Fitting a nanobody to the DnaA helix-turn-helix domain

How does a binder grip a helical surface where hydrophobic side chains lie among charged ones? It has to cover the nonpolar atoms while offering new partners to any polar groups it separates from water. The DnaA helix-turn-helix domain from Hyphomicrobiales poses this problem. Every structure and outcome here is computed, not measured, with each effect drawn from a comparison of predicted interfaces.

Target sequence: MNRLNEDELYELSFRVCIAVVKESFNHIPVERIISPNHGEFDAYLARQIVLHLLVHEFGLVRTRIGKLIEVRRTALNASIRTIDNRLDDEDFAAQYRLWASRAKDLYLDKLAEAA

Starting nanobody (VHH): QVQLVESGGGSVQAGGSLRLSCAASGSISSFKAVAWFRQAPGKGREGVAVILNGPVYSDAVKGRFTISQDNAKNTLYLQMNSLKPEDTAMYYCAATKISIAASTRFNPENYYYWGQGTQVTVSS

Backbone model:
């Protein structure tokens, strides 16, 4: 069995974060989380949470995330700051920890399947 | 919001040809990759052809099928020649806005835009 290369690990990390956050935004199709339309605040929030998980929980490099999905560096940095500010709220922080824990578990499950 | 709609499926005798079309409601050039997948009854979706830095084909269709796109018409095509009964399947147009690796180009989980499919039936 082949181990995943770096590009494949970034793809997997993105897929699991999307899937986990989608569970809390089940009315929003994945493509709208990837590319929110103007004024779609829930889709935009879901995207910001995904980006934050990739950077802070999965330790992925911001410039490499920008290559994976089409996001400008300034928009990525602003998304990180927005979620950092929301984490001051205890209810949001508790939910965020559930997303992070679930995403890491799903990631490990998917890695075992690929090995 | 881009929608994909396939057409051109049908029934044909072995050795025949069909041309599938996939009309996109927005700019097809905005995608990082565009592809055809197929699914035979009782099997998973398998990659047929993808445009990712040029056309790439599965071994099963190499030399018989040609993928192409017309950006002015926002349409992806699959020209299928020398059809075999084994080519019988539901054919799907798919696309993605994420950058995907060459090694995962046929992984359907990397594609987030899908048409509803068009049936191709090849009789012996």
């Amino acid at each position: 069995m082949n181990r995943l290369n770096e590009d494949e690990l970034y793809e997997l990390s993105f897929r699991v974060c999307i899937a986990v956050v989608k569970e809390s935004f089940n009315h929003i199709p994945v493509e709208r989380i990837i590319s929110p339309n103007h004024g779609e605040f829930d889709a935009y929030l879901a995207r910001q949470i995904v980006l934050h998980l990739l950077v802070h929980e999965f330790g992925l490099v911001r410039t490499r995330i920008g290559k994976l999905i089409e996001v400008r560096r300034t928009a990525l940095n602003a998304s990180i700051r927005t979620i950092d500010n929301r984490l001051d709220d205890e209810d949001f922080a508790a939910q965020y920890r559930l997303w992070a824990s679930r995403a890491k578990d799903l990631y490990l499950d998917k890695l075992a399947e690929a090995a | 919001q881009v929608q994909l709609v396939e057409s051109g499926g049908g029934s044909v005798q072995a050795g025949g040809s069909l041309r599938l079309s996939c009309a996109a409601s927005g700019s097809i050039s905005s995608f990082k990759a565009v592809a055809w997948f197929r699914q035979a009854p009782g099997k998973g979706r398998e990659g047929v052809a993808v445009i990712l830095n040029g056309p790439v084909y599965s071994d099963a269709v190499k030399g018989r099928f040609t993928i192409s796109q017309d950006n002015a018409k926002n349409t992806l095509y699959l020209q299928m020649n020398s059809l075999k009964p084994e080519d019988t399947a539901m054919y799907y147009c798919a696309a993605t806005k994420i950058s995907i690796a060459a090694s995962t180009r046929f992984n359907p989980e990397n594609y987030y835009y899908w048409g509803q499919g068009t049936q191709v039936t090849v009789s012996s």

Numbering is sequential along each chain and follows no antibody scheme. The starting nanobody meets the target through its CDR3 loop, where all the substitutions lie. Binder Ile98 and Tyr112 cover a hydrophobic patch formed by target Phe14, Val30, Ile34 and Ile69, while several loop residues between them make polar contacts with target Glu8, Glu11 and Arg15. Substitutions always refer to the binder. Each variant is built on and compared with the reference, meaning the best design so far.

The variant p.Ile100Leu + p.Asn110Gln ranks far worse than the starting design. Binder Ile100 only grazes target Glu11, whereas Asn110 hydrogen-bonds to both Glu11 and Arg15 of the target. The variant has no reliable predicted pose. Glutamine's extra methylene may push the amide out of register with those partners, although the two substitutions cannot be separated.

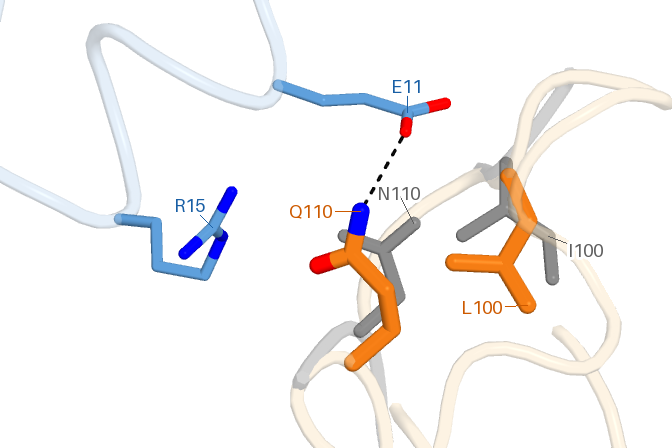
Close-up of p.Ile100Leu + p.Asn110Gln, with old side chains in gray, new ones in orange, and target Glu11 and Arg15 in blue. Here and below, any dashes link polar atoms that lie close in one sampled model; the text counts only contacts that most of the models share.

The substitution p.Lys97Thr is predicted to be harmless but brings no gain, so the reference stands. The lysine brushes target Ser35 and Leu68, and the threonine brushes Ile34 and Leu68. One marginal contact replaces another, which fits the level result.

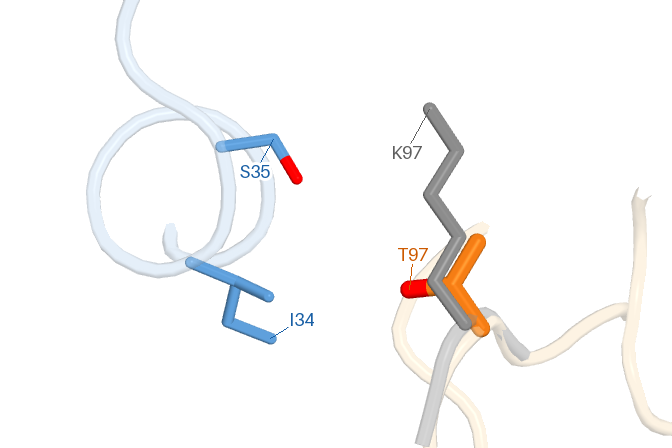
The p.Lys97Thr substitution beside target Ile34 and Ser35.

With p.Ser99Ala, the design ranks about the same, and the change is not kept. Alanine gives up serine's hydrogen bond to the backbone of target Lys67, but it still rests against target Leu68 and shares a backbone-to-backbone hydrogen bond with it. The hydroxyl therefore appears dispensable. Elsewhere, binder Gln1 gains a hydrogen bond to target Arg32.

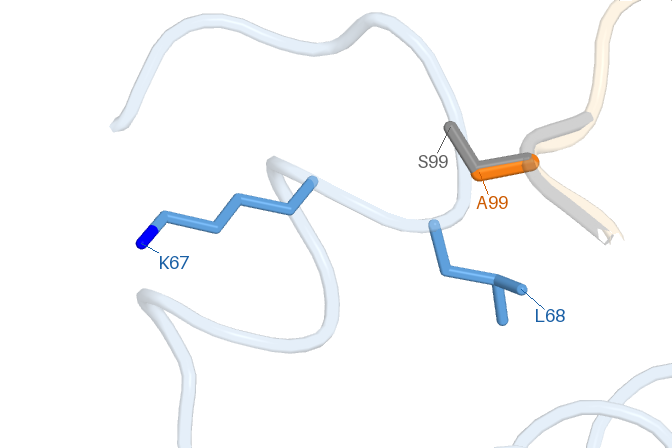
The p.Ser99Ala substitution with target Lys67 and Leu68.

The pair p.Lys97Leu + p.Ser99Met comes out level in the prediction, leaving the reference unchanged. Leu97 now leans on target Ile34, and binder Ala101 picks up contact with target Asp7. Met99 loses the hydrogen bond to target Lys67 while keeping both interactions with Leu68. Added nonpolar contact does not automatically improve a design.

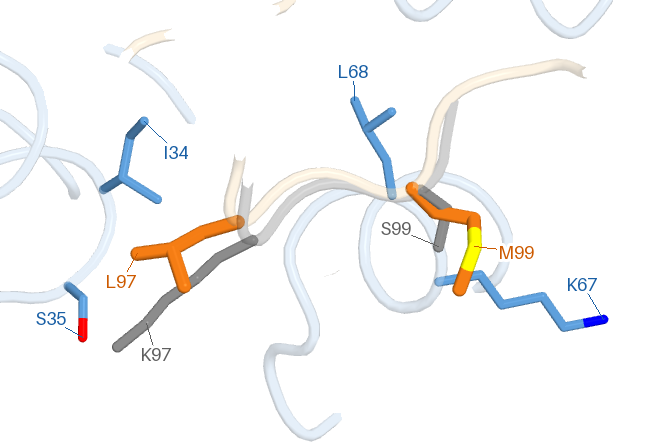
The p.Lys97Leu + p.Ser99Met pair near target Ile34, Ser35, Lys67 and Leu68.

Combining p.Thr104Tyr + p.Tyr112Arg is predicted to weaken binding greatly. In the reference, Thr104 sits against target Glu8 and Glu11 and hydrogen-bonds to the latter, while Tyr112 covers target Phe14, Val30 and Ile34. The variant cannot be placed with confidence. A bulky ring at a small polar site could be responsible, as could a charge on the hydrophobic patch.

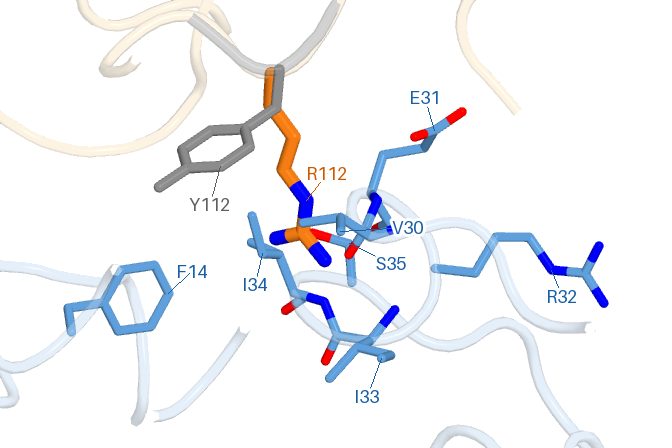
The p.Tyr112Arg substitution, laid onto the reference pose, with target Phe14 and Val30 through Ser35.

The variant p.Tyr112Asn + p.Tyr113His comes out far behind in the prediction. It replaces both the ring on the hydrophobic patch and the neighbouring ring that lies against target Glu31, and no dependable pose results. Short, polar asparagine is probably a poor cover for that patch, though the histidine may contribute to the loss.

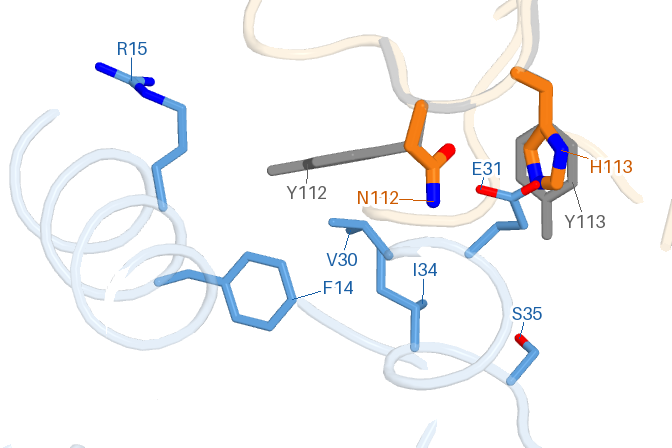
The p.Tyr112Asn + p.Tyr113His pair, laid onto the reference pose, near target Phe14, Val30, Glu31 and Ile34.

Together, p.Ser103Arg + p.Glu109Trp are expected to reduce affinity sharply. Binder Ser103 hydrogen-bonds to target Glu8, and binder Glu109 forms a salt bridge with target Arg15. The variant's placement is too uncertain to assign new contacts. Arginine might seem a good partner for a glutamate, but both replacements add considerable bulk, and tryptophan cannot supply the negative charge for a salt bridge.

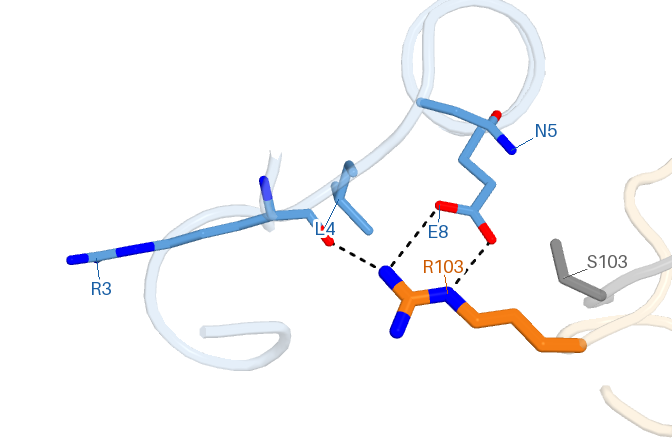
The p.Ser103Arg substitution with target Arg3, Leu4, Asn5 and Glu8.

The pair p.Tyr112Phe + p.Tyr113Phe ranks about even with the reference and is not carried forward. Phe112 still covers target Phe14, Val30 and Ile34, Phe113 still lies against target Glu31, and binder Ile98 adds contact with target Leu68. Since phenylalanine is tyrosine without its hydroxyl, the rings seem to do the work at both positions.

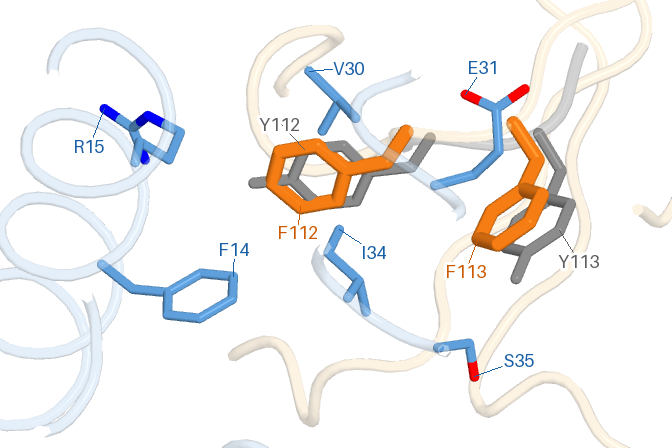
The p.Tyr112Phe + p.Tyr113Phe pair beside target Phe14, Val30, Glu31 and Ile34.

The variant p.Ile98Leu + p.Ser99Ala is predicted to strengthen binding and becomes the reference. Leu98 touches the same target residues as isoleucine, Phe14 and Ile69. Ala99 again drops the bond to target Lys67 and keeps its hold on Leu68, while binder Ile100 now settles against target Glu11. Because the alanine alone is neutral, leucine is the likely source of the gain, by itself or in concert with it. Moving the branch one carbon away from the backbone may let the side chain fit the patch more comfortably.

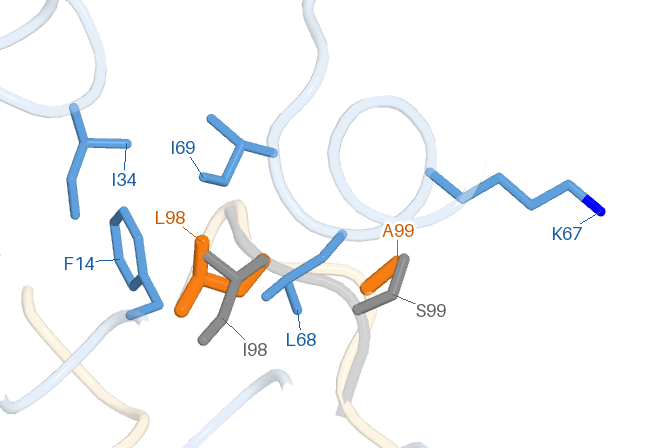
The p.Ile98Leu + p.Ser99Ala pair with target Phe14, Ile34, Lys67, Leu68 and Ile69.

On this background, p.Thr104Ser ranks better and is carried forward. Serine keeps the hydrogen bond to target Glu11 but loses threonine's packing against Glu8 and Glu11. Next door, binder Ser103 gains a hydrogen bond to target Asn5. The hydroxyl seems to be the useful part, and removing a methyl group beside two carboxylates may help the loop settle.

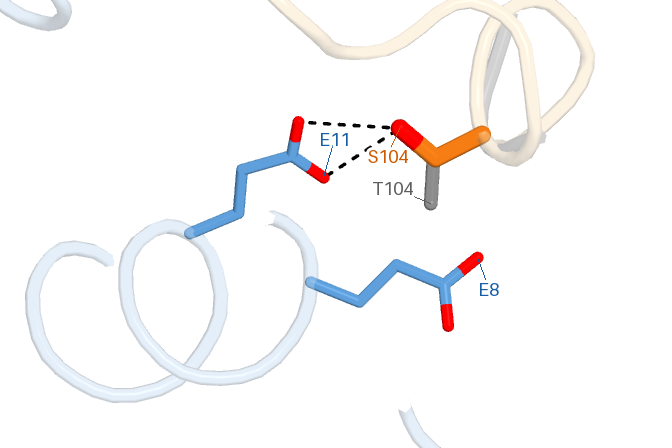
The p.Thr104Ser substitution beside target Glu8 and Glu11.

With p.Lys97Ser + p.Ala99Tyr, the design comes out far behind in the prediction. In the current reference, Lys97 lies near the like charge of target Arg32, whereas Ser97 merely skims target Ile34. Tyr99 keeps the interactions with target Leu68 and adds packing against Lys67 and a hydrogen bond to Glu70, but binder Ile100 loses its packing against target Glu11. These mostly attractive changes do not explain so large a drop; perhaps the ring shifts the loop.

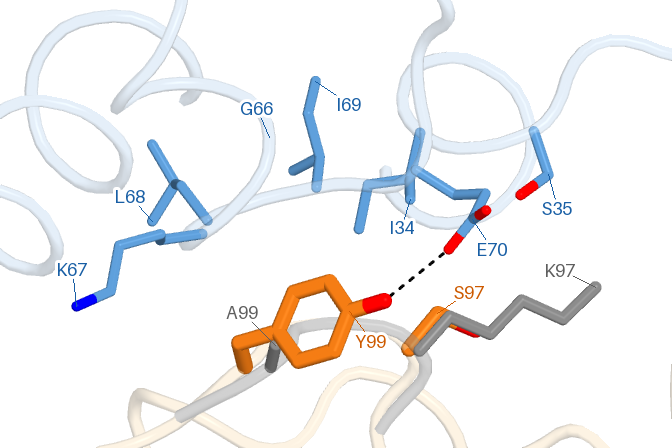
The p.Lys97Ser + p.Ala99Tyr pair with target Ile34, Ser35 and Gly66 through Glu70.

The pair p.Ala101Val + p.Glu109Gln is predicted to be very harmful. Val101 retains alanine's contact with target Asp7 and its backbone hydrogen bond to target Glu11. Gln109, however, hardly reaches target Arg15, with which glutamate makes both close contact and a salt bridge. Binder Ala99 also loses its packing against target Leu68, and binder Ser103 its bond to target Asn5. The missing charge is a plausible cause, though valine's bulk may also disturb the loop.

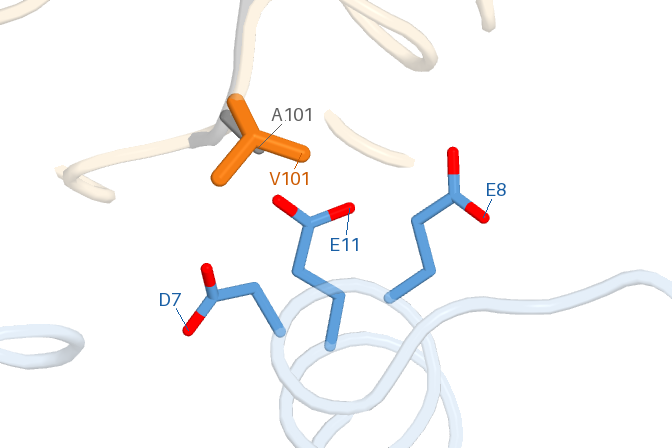
The p.Ala101Val substitution near target Asp7, Glu8 and Glu11.

The substitution p.Lys97Ala ranks worse than the reference. It removes the positive charge near target Arg32 and leaves only a glancing contact with target Ser35, while binder Leu98 loses its packing against target Ile69. Relieving a repulsion is apparently not enough, and the side chain at 97 may help to position its neighbour.

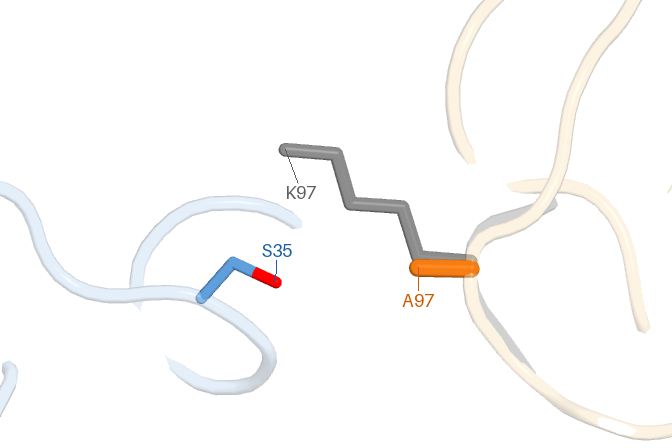
The p.Lys97Ala substitution beside target Ser35.

Combining p.Lys97His + p.Tyr112Lys is expected to reduce affinity greatly. In the reference, Lys97 is close to target Arg32 and Tyr112 rests on target Val30 and Ile34; for the variant, no trustworthy pose emerges. Histidine's share is unknown, but the result fits the earlier losses in which a polar or charged residue replaces the ring at 112.

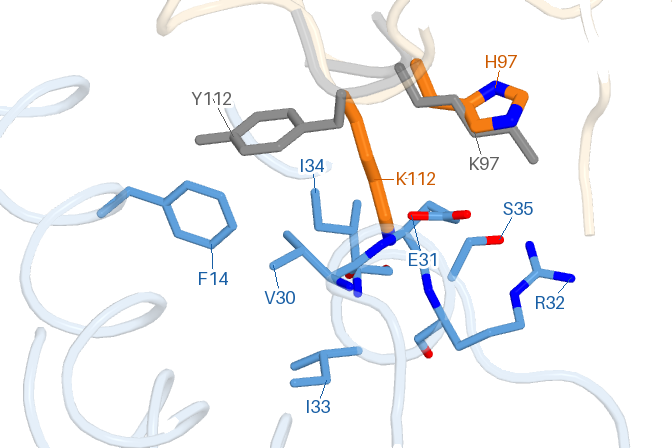
The p.Lys97His + p.Tyr112Lys pair, laid onto the reference pose, with target Phe14 and Val30 through Ser35.

The variant p.Leu98Ile + p.Ala99Phe ranks far worse. It alters the segment that holds target Phe14, Leu68 and Ile69, and the prediction no longer settles on a convincing complex. Returning to isoleucine probably costs something, but the starting design accommodates that residue. Suspicion thus falls mainly on phenylalanine, especially as the variant with tyrosine at 99 also fares badly.

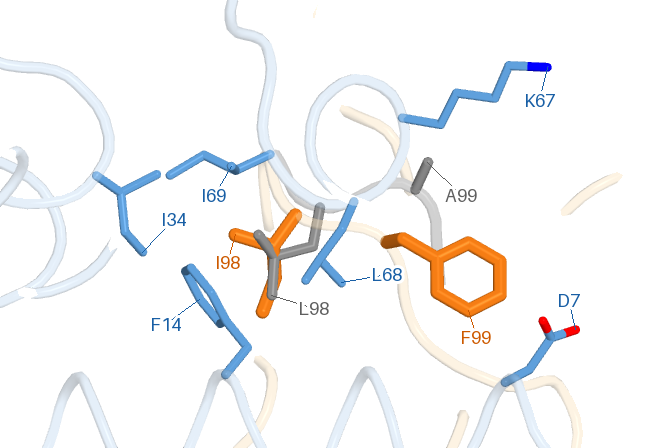
The p.Leu98Ile + p.Ala99Phe pair near target Phe14, Lys67, Leu68 and Ile69.

With p.Lys97Thr + p.Ala102Glu, the design comes out ahead in the prediction and becomes the reference. Thr97 removes the like charge near target Arg32 and lightly touches target Ile34 and Ser35. Neither alanine nor glutamate at 102 makes a consistent contact with the target. Threonine may relieve the repulsion while supporting the loop better than alanine does. Yet it is neutral in the starting design, and Glu102 is never tested alone, so neither can take the credit.

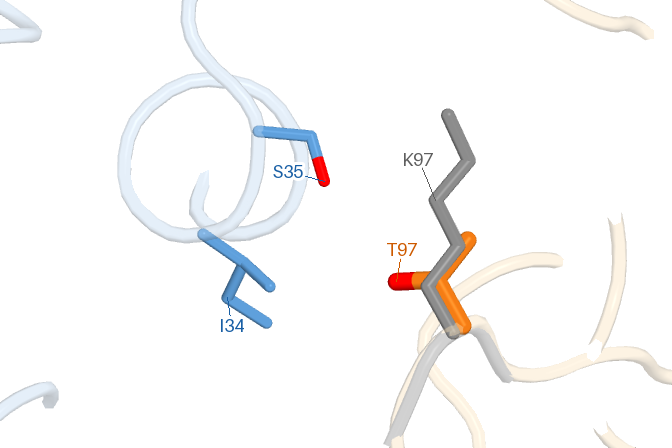
The p.Lys97Thr substitution with target Ile34 and Ser35.

The pair p.Leu98Val + p.Glu109Tyr is predicted to weaken binding severely. The reference uses Leu98 to reach target Phe14 and Ile69, and Glu109 to pair with target Arg15; the variant has no reliable placement. Valine may be too short for the patch, and tyrosine lacks the charge for the salt bridge, so either could account for the loss.

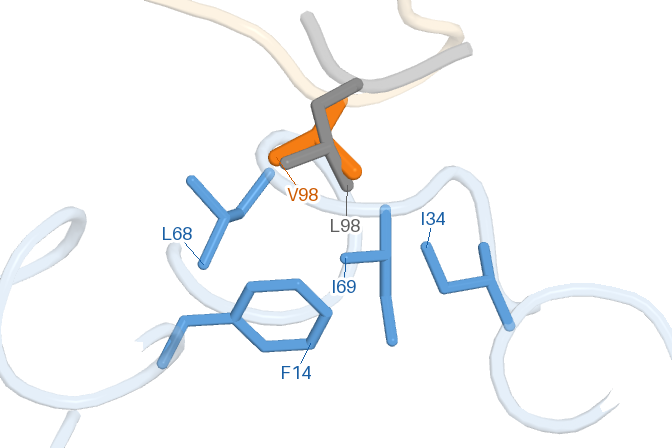
The p.Leu98Val substitution near target Phe14, Ile34, Leu68 and Ile69.

The best design overall carries p.Lys97Thr + p.Ile98Leu + p.Ser99Ala + p.Ala102Glu + p.Thr104Ser and ranks far better than the start. Its interface is predicted with confidence and includes a salt bridge from binder Lys32, in CDR1, to target Glu70.

Final nanobody: QVQLVESGGGSVQAGGSLRLSCAASGSISSFKAVAWFRQAPGKGREGVAVILNGPVYSDAVKGRFTISQDNAKNTLYLQMNSLKPEDTAMYYCAATTLAIAESSRFNPENYYYWGQGTQVTVSS

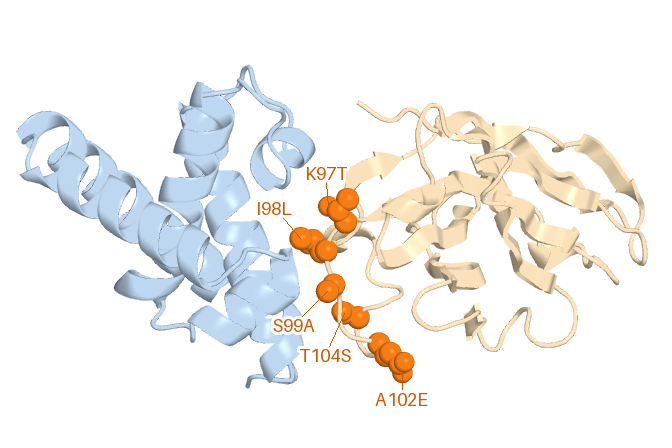
The whole final complex, with the target in pale blue, the binder in pale orange, and side chains that differ from the start as orange spheres.

On the hydrophobic part of this target, the predictions favor leucine at binder position 98 against target Phe14 and Ile69, and an aromatic ring at 112 over target Val30 and Ile34. A second ring at 113 lies against target Glu31, and tyrosine or phenylalanine serves at both places. Position 99 bonds to target Leu68 through its backbone, so alanine is sufficient there.

On the charged part, the predictions favor compact polar partners: serine at 103 for target Asn5 and Glu8, serine at 104 for target Glu11, and asparagine at 110 bridging target Glu11 and Arg15. They also favor keeping glutamate at 109 opposite Arg15, and alanine at 101, whose backbone bonds to Glu11. At the periphery, binder Thr97 and Glu102 are favored as a pair.

The changes to avoid, judged mostly from paired substitutions, are a polar or charged replacement for the ring at 112, loss of the negative charge at 109, an aromatic ring at 99, and larger side chains at 103, 104 or 110. Trimming position 97 to alanine is also disfavored. Where the loop already touches the target, the predicted gains come from small adjustments of shape that preserve the chemistry of the contact.